# Editing an antibody Fv against bacterial PurS

The binder covers a helix and the following loop on PurS, a subunit of bacterial phosphoribosylformylglycinamidine synthase. The helix presents acidic and polar side chains, and the surface grows more hydrophobic toward the loop.

Target sequence: MPQVVVDVVLKPEISDPQGQAVLGALGRLGHTQVTGVRQGKHFVLDVEGSLSRADLEQIAETLLANPVIEDVELHLPTD

Starting design: VH: EVQLQQSGPVLVKPGASVKISCKASGYTSKSKLVHWVRQSNGKSLEWIGRIFSGTGNTSYKHNFKDKASLTVDKSSSTAYMELHSLTSEDSAVYYCARLWVVYWGQGTTLTVSS VL: QAVVTQESALTTSPGETVTLTCRSSTGAVEYGQTFNWVQEKPDHLFTGLIAGDTYRLPGVPARFSGSLIGDKAALTITGAQTEDEAIYFCALTSGEPAVFGGGTKLTVL

Predicted complex (target, then binder):
């Protein structure tokens, strides 16, 4: 079954409270060499038939990612 | 610098159609989702619809389905809204907006007067 | 269908802290939805302030902040200034449809 992957990450200038919470926990566990944590969203779409890159961009910008604060990377099956 | 430049004010008679343009430059040209909103003389904002320029796909609020037609010209980064069968009740300021309605054009005043 | 509710008017004074609120009638925000805040000044000038509930846009004064308090979105102006007298709209968005509140007229006396 064809799968499309959509990776969504915060833009570098955007604060990531969940990443900061993870960084704090890592420090408490003694992993102080870790100086930053940023988390993102990884969507795996099971596609019946095909979707164009334009269709996938539409899905991402309308539902999966806020384009003001997030960046999107699409991974199509031939990638 | 984020800029959405709309066409100028329009004065028309009832029954006319008009076409309002919205050209994006800078950061907003990367986003392909264009929203259209109007503000009537009572301060309320109404979402009219949106177009995704990559696909040409449109979605309209129910009460605007027969009033508005949205198109894009991808080569010029320009979105258009055509308004049909105008009445005085359509007199309002019309805006395009991008990036989830955070960046707004300057507005286009439409006056429909008999 | 969701209705977004805001205070119709608030009055504050220069230097005071004022908080505007915005609430969806459904209470819970659906996946991907966030509250955005925009300011309307005279001559129909709309300027985005806050996106994604809390992100202050570039160029927006630091006295503006966005937050979530329970099921409400909040716009806080810390140290209000006379030029902050405006109408403030919130919008609940995930791309479509955008649902606008009725706007809050802020008066700074």
């Amino acid at each position: 079954m064809p799968q499309v992957v959509v990776d969504v990450v915060l833009k570098p200038e955007i604060s990531d409270p969940q990443g900061q919470a993870v960084l704090g926990a890592l420090g408490r566990l003694g992993h102080t060499q870790v100086t930053g944590v940023r988390q993102g969203k990884h969507f795996v779409l099971d596609v019946e038939g095909s979707l164009s890159r334009a269709d996938l961009e539409q899905i991402a910008e309308t539902l999966l990612a806020n384009p003001v604060i997030e960046d999107v990377e699409l991974h199509l099956p031939t990638d | 610098e984020v800029q959405l430049q709309q066409s100028g004010p329009v004065l028309v008679k009832p029954g006319a159609s008009v076409k309002i343009s919205c050209k994006a430059s800078g950061y907003t040209s990367k986003s392909k989702l264009v929203h259209w909103v109007r503000q009537s003389n009572g301060k309320s904002l109404e979402w009219i619809g949106r177009i995704f320029s990559g696909t040409g796909n449109t979605s309209y609020k129910h009460n605007f389905k027969d009033k508005a037609s949205l198109t894009v010209d991808k080569s010029s980064s320009t979105a258009y809204m055509e308004l049909h069968s105008l009445t005085s009740e359509d007199s309002a300021v019309y805006y395009c907006a991008r990036l989830w309605v955070v960046y707004w054009g300057q507005g286009t005043t439409l006056t429909v007067s008999s | 269908q969701a209705v977004v509710t805001q205070e119709s008017a608030l009055t504050t004074s220069p230097g005071e802290t004022v908080t505007l609120t915005c609430r969806s009638s459904t209470g819970a925000v659906e996946y991907g939805q966030t509250f955005n805040w925009v300011q309307e000044k005279p001559d129909h000038l709309f300027t985005g302030l806050i996106a994604g509930d809390t992100y202050r846009l570039p160029g927006v004064p630091a006295r503006f902040s966005g937050s979530l308090i329970g099921d409400k979105a909040a716009l806080t102006i810390t140290g209000a200034q006379t030029e902050d007298e405006a109408i403030y709209f919130c919008a609940l968005t995930s791309g479509e449809p955008a649902v606008f509140g009725g706007g809050t007229k802020l008066t700074v006396l």

Numbering is sequential along each chain. Binder residues are marked heavy or light, and unmarked residues belong to the target. All structures and shifts in binding come from computation, and none has been checked by experiment.

At the start, heavy S31, K32, L33, F52, T55 and N57 cover the helix from A54 to T62, while heavy Y27 reaches K11. Heavy L99, W100 and V102 lie along the loop from A65 to V68. Light Y31 meets F43 and L63, and light A51 and Y55 sit by V68. Each mutant is compared with its parent, the best design so far.

## Heavy T55→I

Heavy T55→I is predicted to diminish binding. In CDR-H2, the threonine rests against A54 and Q58 and hydrogen-bonds to Q58. Isoleucine keeps the branched shape without the hydroxyl, so losing that bond is a plausible cause, though the mutant cannot be placed reliably.

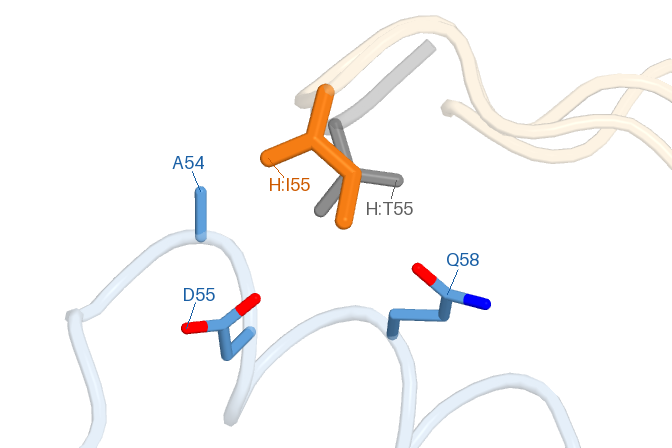
Heavy T55→I beside A54, D55 and Q58, with the old side chain gray, the new one orange and target residues blue. Throughout, dashed lines are the polar contacts of just the one model drawn; the text counts only contacts that most of the models share.

## Heavy F52→Y / G54→S

Together, heavy F52→Y / G54→S are predicted to be harmful. The parent's phenylalanine lies across E57, Q58 and E61, and its glycine grazes A54. Both edits add a hydroxyl near the helix, but the mutant's placement is uncertain and neither edit can be singled out.

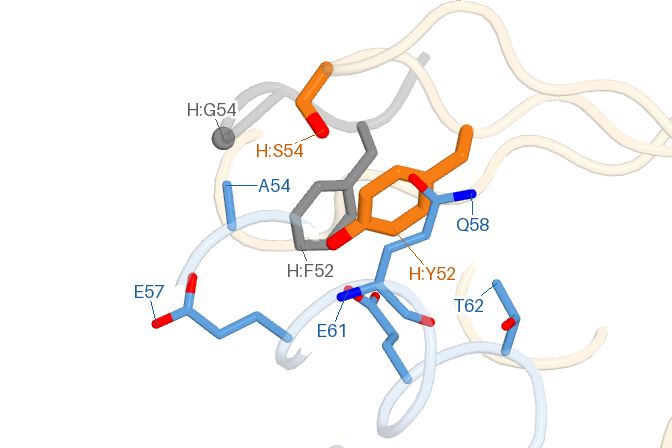
Heavy F52→Y / G54→S with A54, E57, Q58, E61 and T62.

## Light G52→S / E96→R

Light G52→S / E96→R is predicted to boost binding greatly. In CDR-L2, a glycine that only brushes N66 becomes a serine that sits against I69. In CDR-L3, a glutamate with no lasting contact becomes an arginine just reaching T62 and L63. Heavy L33 loses its contact with T62.

The new packing may help, as may replacing a negative charge near an acidic helix, but their contributions cannot be separated. Both edits are carried forward.

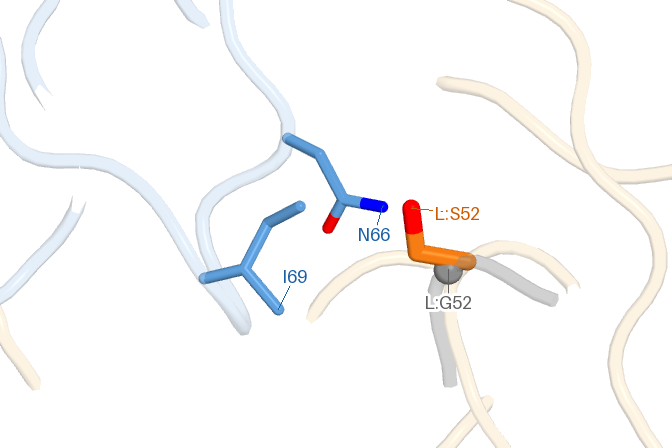
Light G52→S with N66 and I69.

## Heavy L99→P

Heavy L99→P is predicted to diminish binding sharply. The CDR-H3 leucine touches P67, and proline touches both P67 and V68. Contacts also appear elsewhere, including heavy Y103 with V68, but light S52 leaves I69 and light Y55 leaves V68. Proline restricts the backbone and may distort the loop, unsettling the neighbouring light chain.

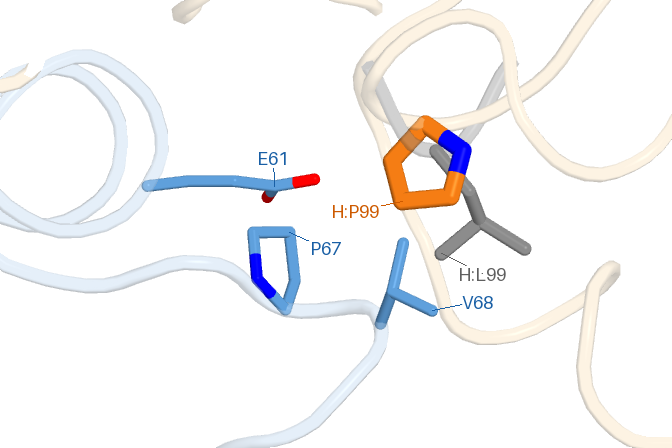
Heavy L99→P with E61, P67 and V68.

## Heavy F52→Q

Heavy F52→Q is predicted to be very harmful. The mutant yields no dependable structure, but the parent suggests a reason. Although E57, Q58 and E61 have polar tips, their carbon stems can support a flat ring, which a flexible glutamine probably replaces poorly.

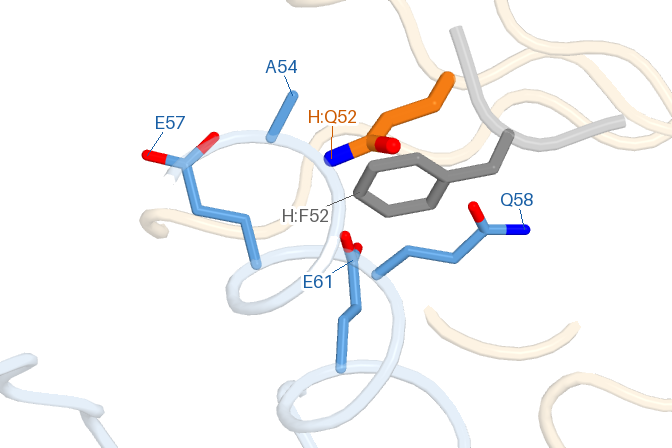
Heavy F52→Q with A54, E57, Q58 and E61.

## Heavy L99→M / light G95→I

Pairing heavy L99→M / light G95→I is predicted to diminish binding greatly. In the parent, the leucine meets P67 and the glycine forms a backbone-to-backbone hydrogen bond with T62. A branched isoleucine might obstruct that close approach, but the mutant's arrangement is unresolved and methionine may also contribute.

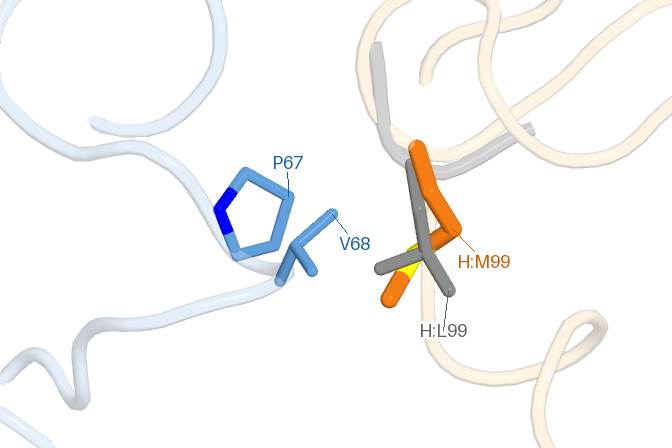
Heavy L99→M with P67 and V68.

## Light G32→N

Light G32→N is predicted to be helpful. The CDR-L1 glycine hardly reaches L63, whereas asparagine hydrogen-bonds to the backbone of L63 and L64. Carbonyls at the end of a helix often lack partners, which probably makes an amide a good fit here. Light Y31 gives up its contact with F43. This mutant becomes the parent.

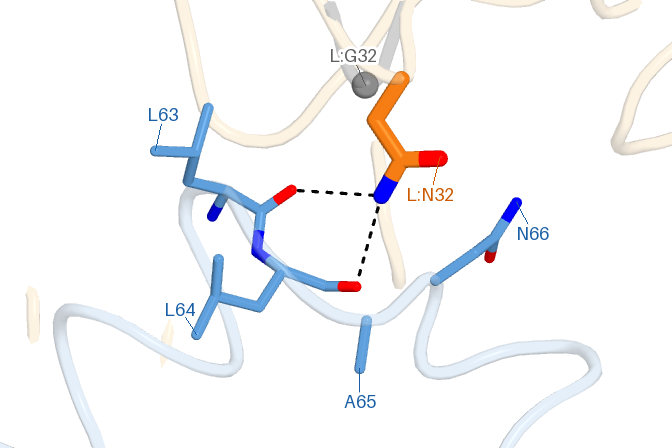
Light G32→N with L63, L64, A65 and N66.

## Light A51→N

The framework edit light A51→N is predicted to diminish binding. Asparagine keeps alanine's contact with V68 and adds a hydrogen bond to N66, but adjacent light S52 comes away from I69. The new bond may not repay the lost packing and the cost of burying a larger polar group.

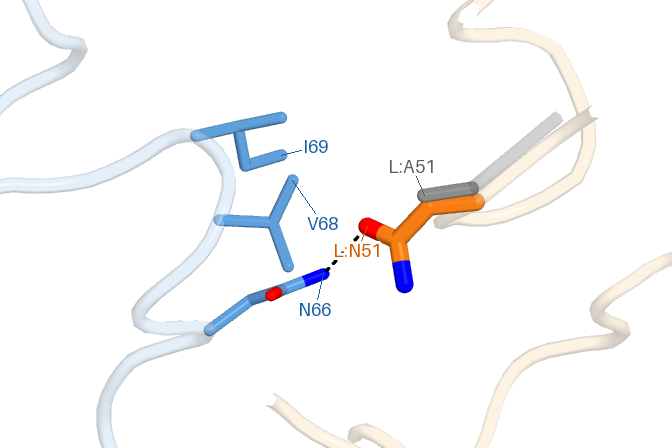
Light A51→N with N66, V68 and I69.

## Light N32→L

Light N32→L is predicted to be harmful. Leucine lies against L64 and A65 but cannot make asparagine's bonds to the target backbone. Light Y31 also loses L63, and light G95 loses its bond to T62. Hydrogen bonding appears to suit this helix end better than hydrophobic bulk.

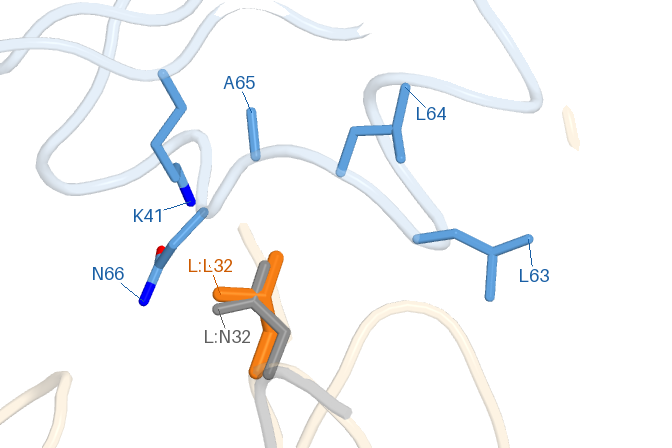
Light N32→L with K41 and L63 through N66.

## Heavy K32→N / light G95→F

The combination heavy K32→N / light G95→F is predicted to diminish binding. Asparagine retains the backbone hydrogen bond to E61 but forfeits lysine's salt bridge with E57. Phenylalanine leans on L63 in place of glycine's bond to T62. Among other shifts, heavy L33 loses a backbone bond to E61 and heavy W100 leaves A65. The lost polar contacts are a likely cost, and either edit could be responsible.

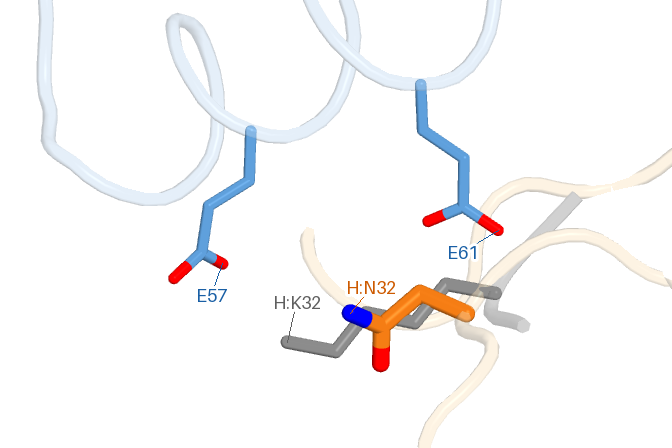
Heavy K32→N with E57 and E61.

## Light Y31→D

Light Y31→D is predicted to be severely harmful. Tyrosine covers L63 in the parent, and a short, charged aspartate is a poor partner for leucine. That explanation rests on chemistry, since the mutant has no trustworthy bound structure.

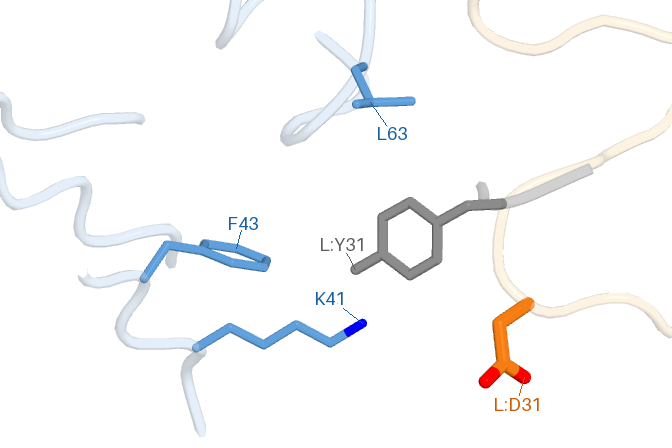
Light Y31→D laid onto the parent's pose, with K41, F43 and L63.

## Heavy L33→D / L99→E

Heavy L33→D / L99→E is predicted to diminish binding. Heavy position 33 trades its packing and backbone bond with E61 for contact with T62, which heavy F52 now also touches. At heavy position 99, packing against P67 fades to a glancing contact with P67 and V68. Both acids seem mismatched, one near a glutamate and the other facing a nonpolar patch.

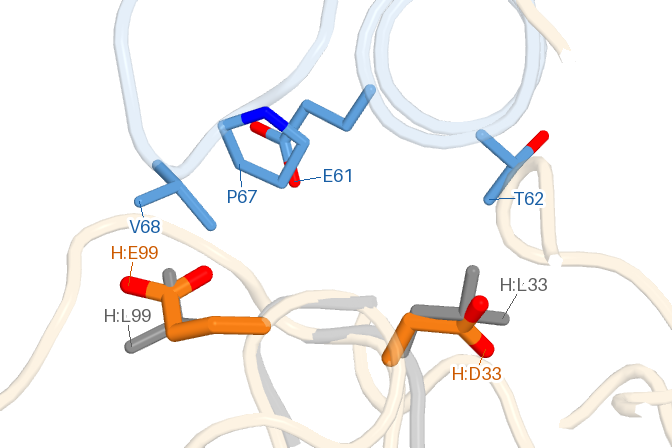
Heavy L33→D / L99→E with E61, T62, P67 and V68.

## Heavy S31→R / light N32→L

Heavy S31→R / light N32→L is predicted to diminish binding steeply. Arginine gives up serine's hydrogen bond to E61, touches P67 and brings its positive charge close to K11. Leucine again replaces hydrogen bonds with packing, here against L63, L64 and A65. Heavy L33 loses E61 and heavy V102 loses V68. The leucine alone does less harm in the same parent, so the arginine probably adds to the damage.

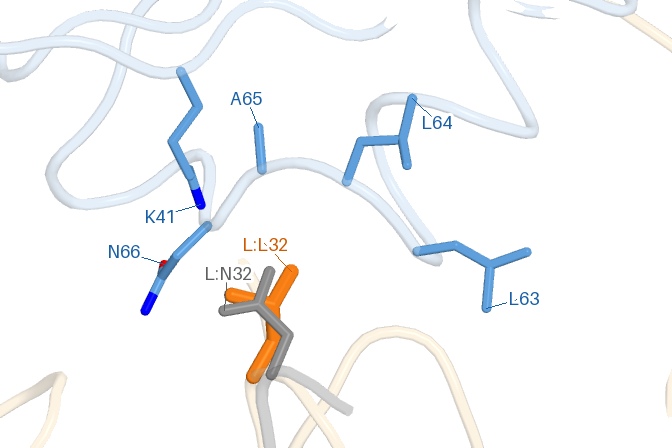
Light N32→L beside K41, L63, L64, A65 and N66.

## Heavy G54→R / L99→F

Heavy G54→R / L99→F is predicted to boost binding. Where glycine only skims A54, arginine rests on it and forms a salt bridge with E57, while heavy K32 loses its own bridge to that residue. Phenylalanine extends leucine's contact with P67 to V68.

Proline reaches the same residues and fares badly, so any benefit from the ring presumably involves broader packing without backbone strain. Neither edit is tested alone, and both enter the parent.

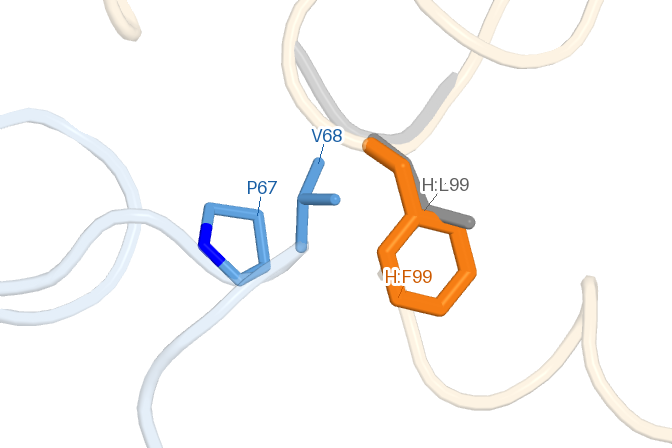
Heavy L99→F with P67 and V68.

## Heavy G56→D

Heavy G56→D is predicted to be harmless, leaving binding about the same. Neither glycine nor aspartate keeps a contact with the target, which probably explains why this CDR-H2 position tolerates an acid. The edit is not kept.

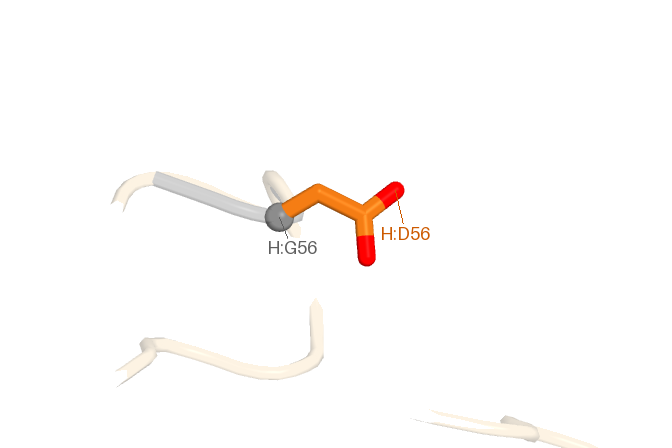
Heavy G56→D, with no target residue close enough to draw.

## Light Y31→W / Y55→E

Jointly, light Y31→W / Y55→E are predicted to be very harmful. Tryptophan meets F43 and L64 instead of L63. Glutamate keeps tyrosine's contacts with I14 and I69 but loses V68. Heavy W100 shifts from A65 and N66 toward T62, and light N32 loses its bond to L64. Both the larger ring and a charge on a hydrophobic patch could underlie the result.

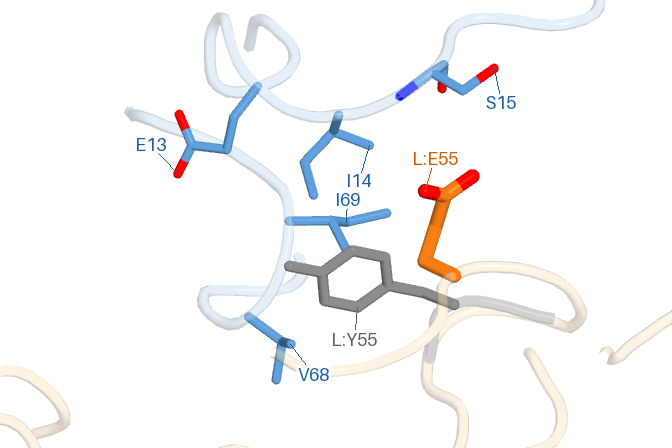
Light Y55→E with E13, I14, S15, V68 and I69.

## Light N32→V / Y55→D

Light N32→V / Y55→D is predicted to diminish binding greatly. Valine lacks the amide that bonds to L63 and L64, and aspartate lacks the ring that spans I14, V68 and I69. Either loss could matter, though how this mutant sits on the target remains unclear.

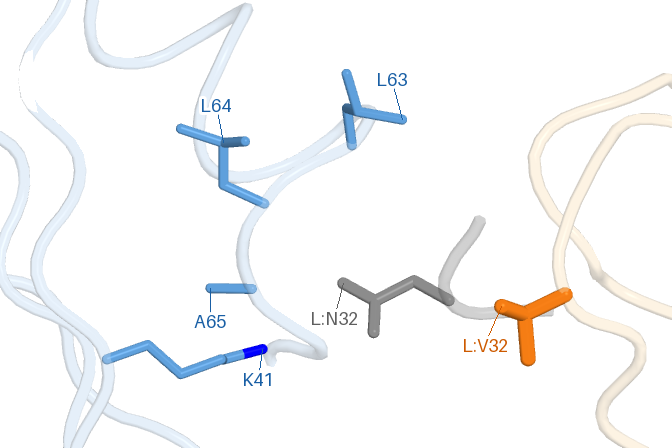
Light N32→V laid onto the parent's pose, with K41, L63, L64 and A65.

## Heavy G54→R / L99→F with light G32→N / G52→S / E96→R

The best design overall carries these five edits and is predicted to bind far better than the start. Confidence in its modelled interface is moderate.

Final design: VH: EVQLQQSGPVLVKPGASVKISCKASGYTSKSKLVHWVRQSNGKSLEWIGRIFSRTGNTSYKHNFKDKASLTVDKSSSTAYMELHSLTSEDSAVYYCARFWVVYWGQGTTLTVSS VL: QAVVTQESALTTSPGETVTLTCRSSTGAVEYNQTFNWVQEKPDHLFTGLIASDTYRLPGVPARFSGSLIGDKAALTITGAQTEDEAIYFCALTSGRPAVFGGGTKLTVL

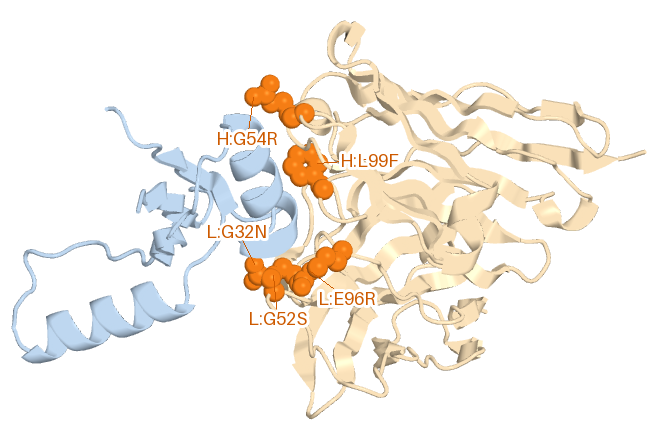
The whole final complex, with the target pale blue, the binder pale orange and side chains that differ from the start as orange spheres.

## What PurS wants from a binder

Along the helix, the predictions favor phenylalanine at heavy 52, leucine at heavy 33, and small hydrogen-bonding side chains at heavy 31 and 55 for E61 and Q58. E57 pairs with a positive residue, heavy R54 in the final design. At the helix end they favor bonds to the target backbone from asparagine at light 32 and glycine at light 95, with light Y31 covering L63 and light R96 nearby.

Over the hydrophobic loop, the preferred arrangement has aromatic rings at heavy 99 and light 55 and small residues at light 51 and 52. Heavy N57, W100 and V102 also carry the interface, but are never varied. Preferences drawn from paired edits are less certain than those from single ones.

The predictions argue against acids facing E61 or the nonpolar patches, a positive charge beside K11, proline at heavy 99, and exchanging hydrogen bonds at the helix end for hydrophobic bulk.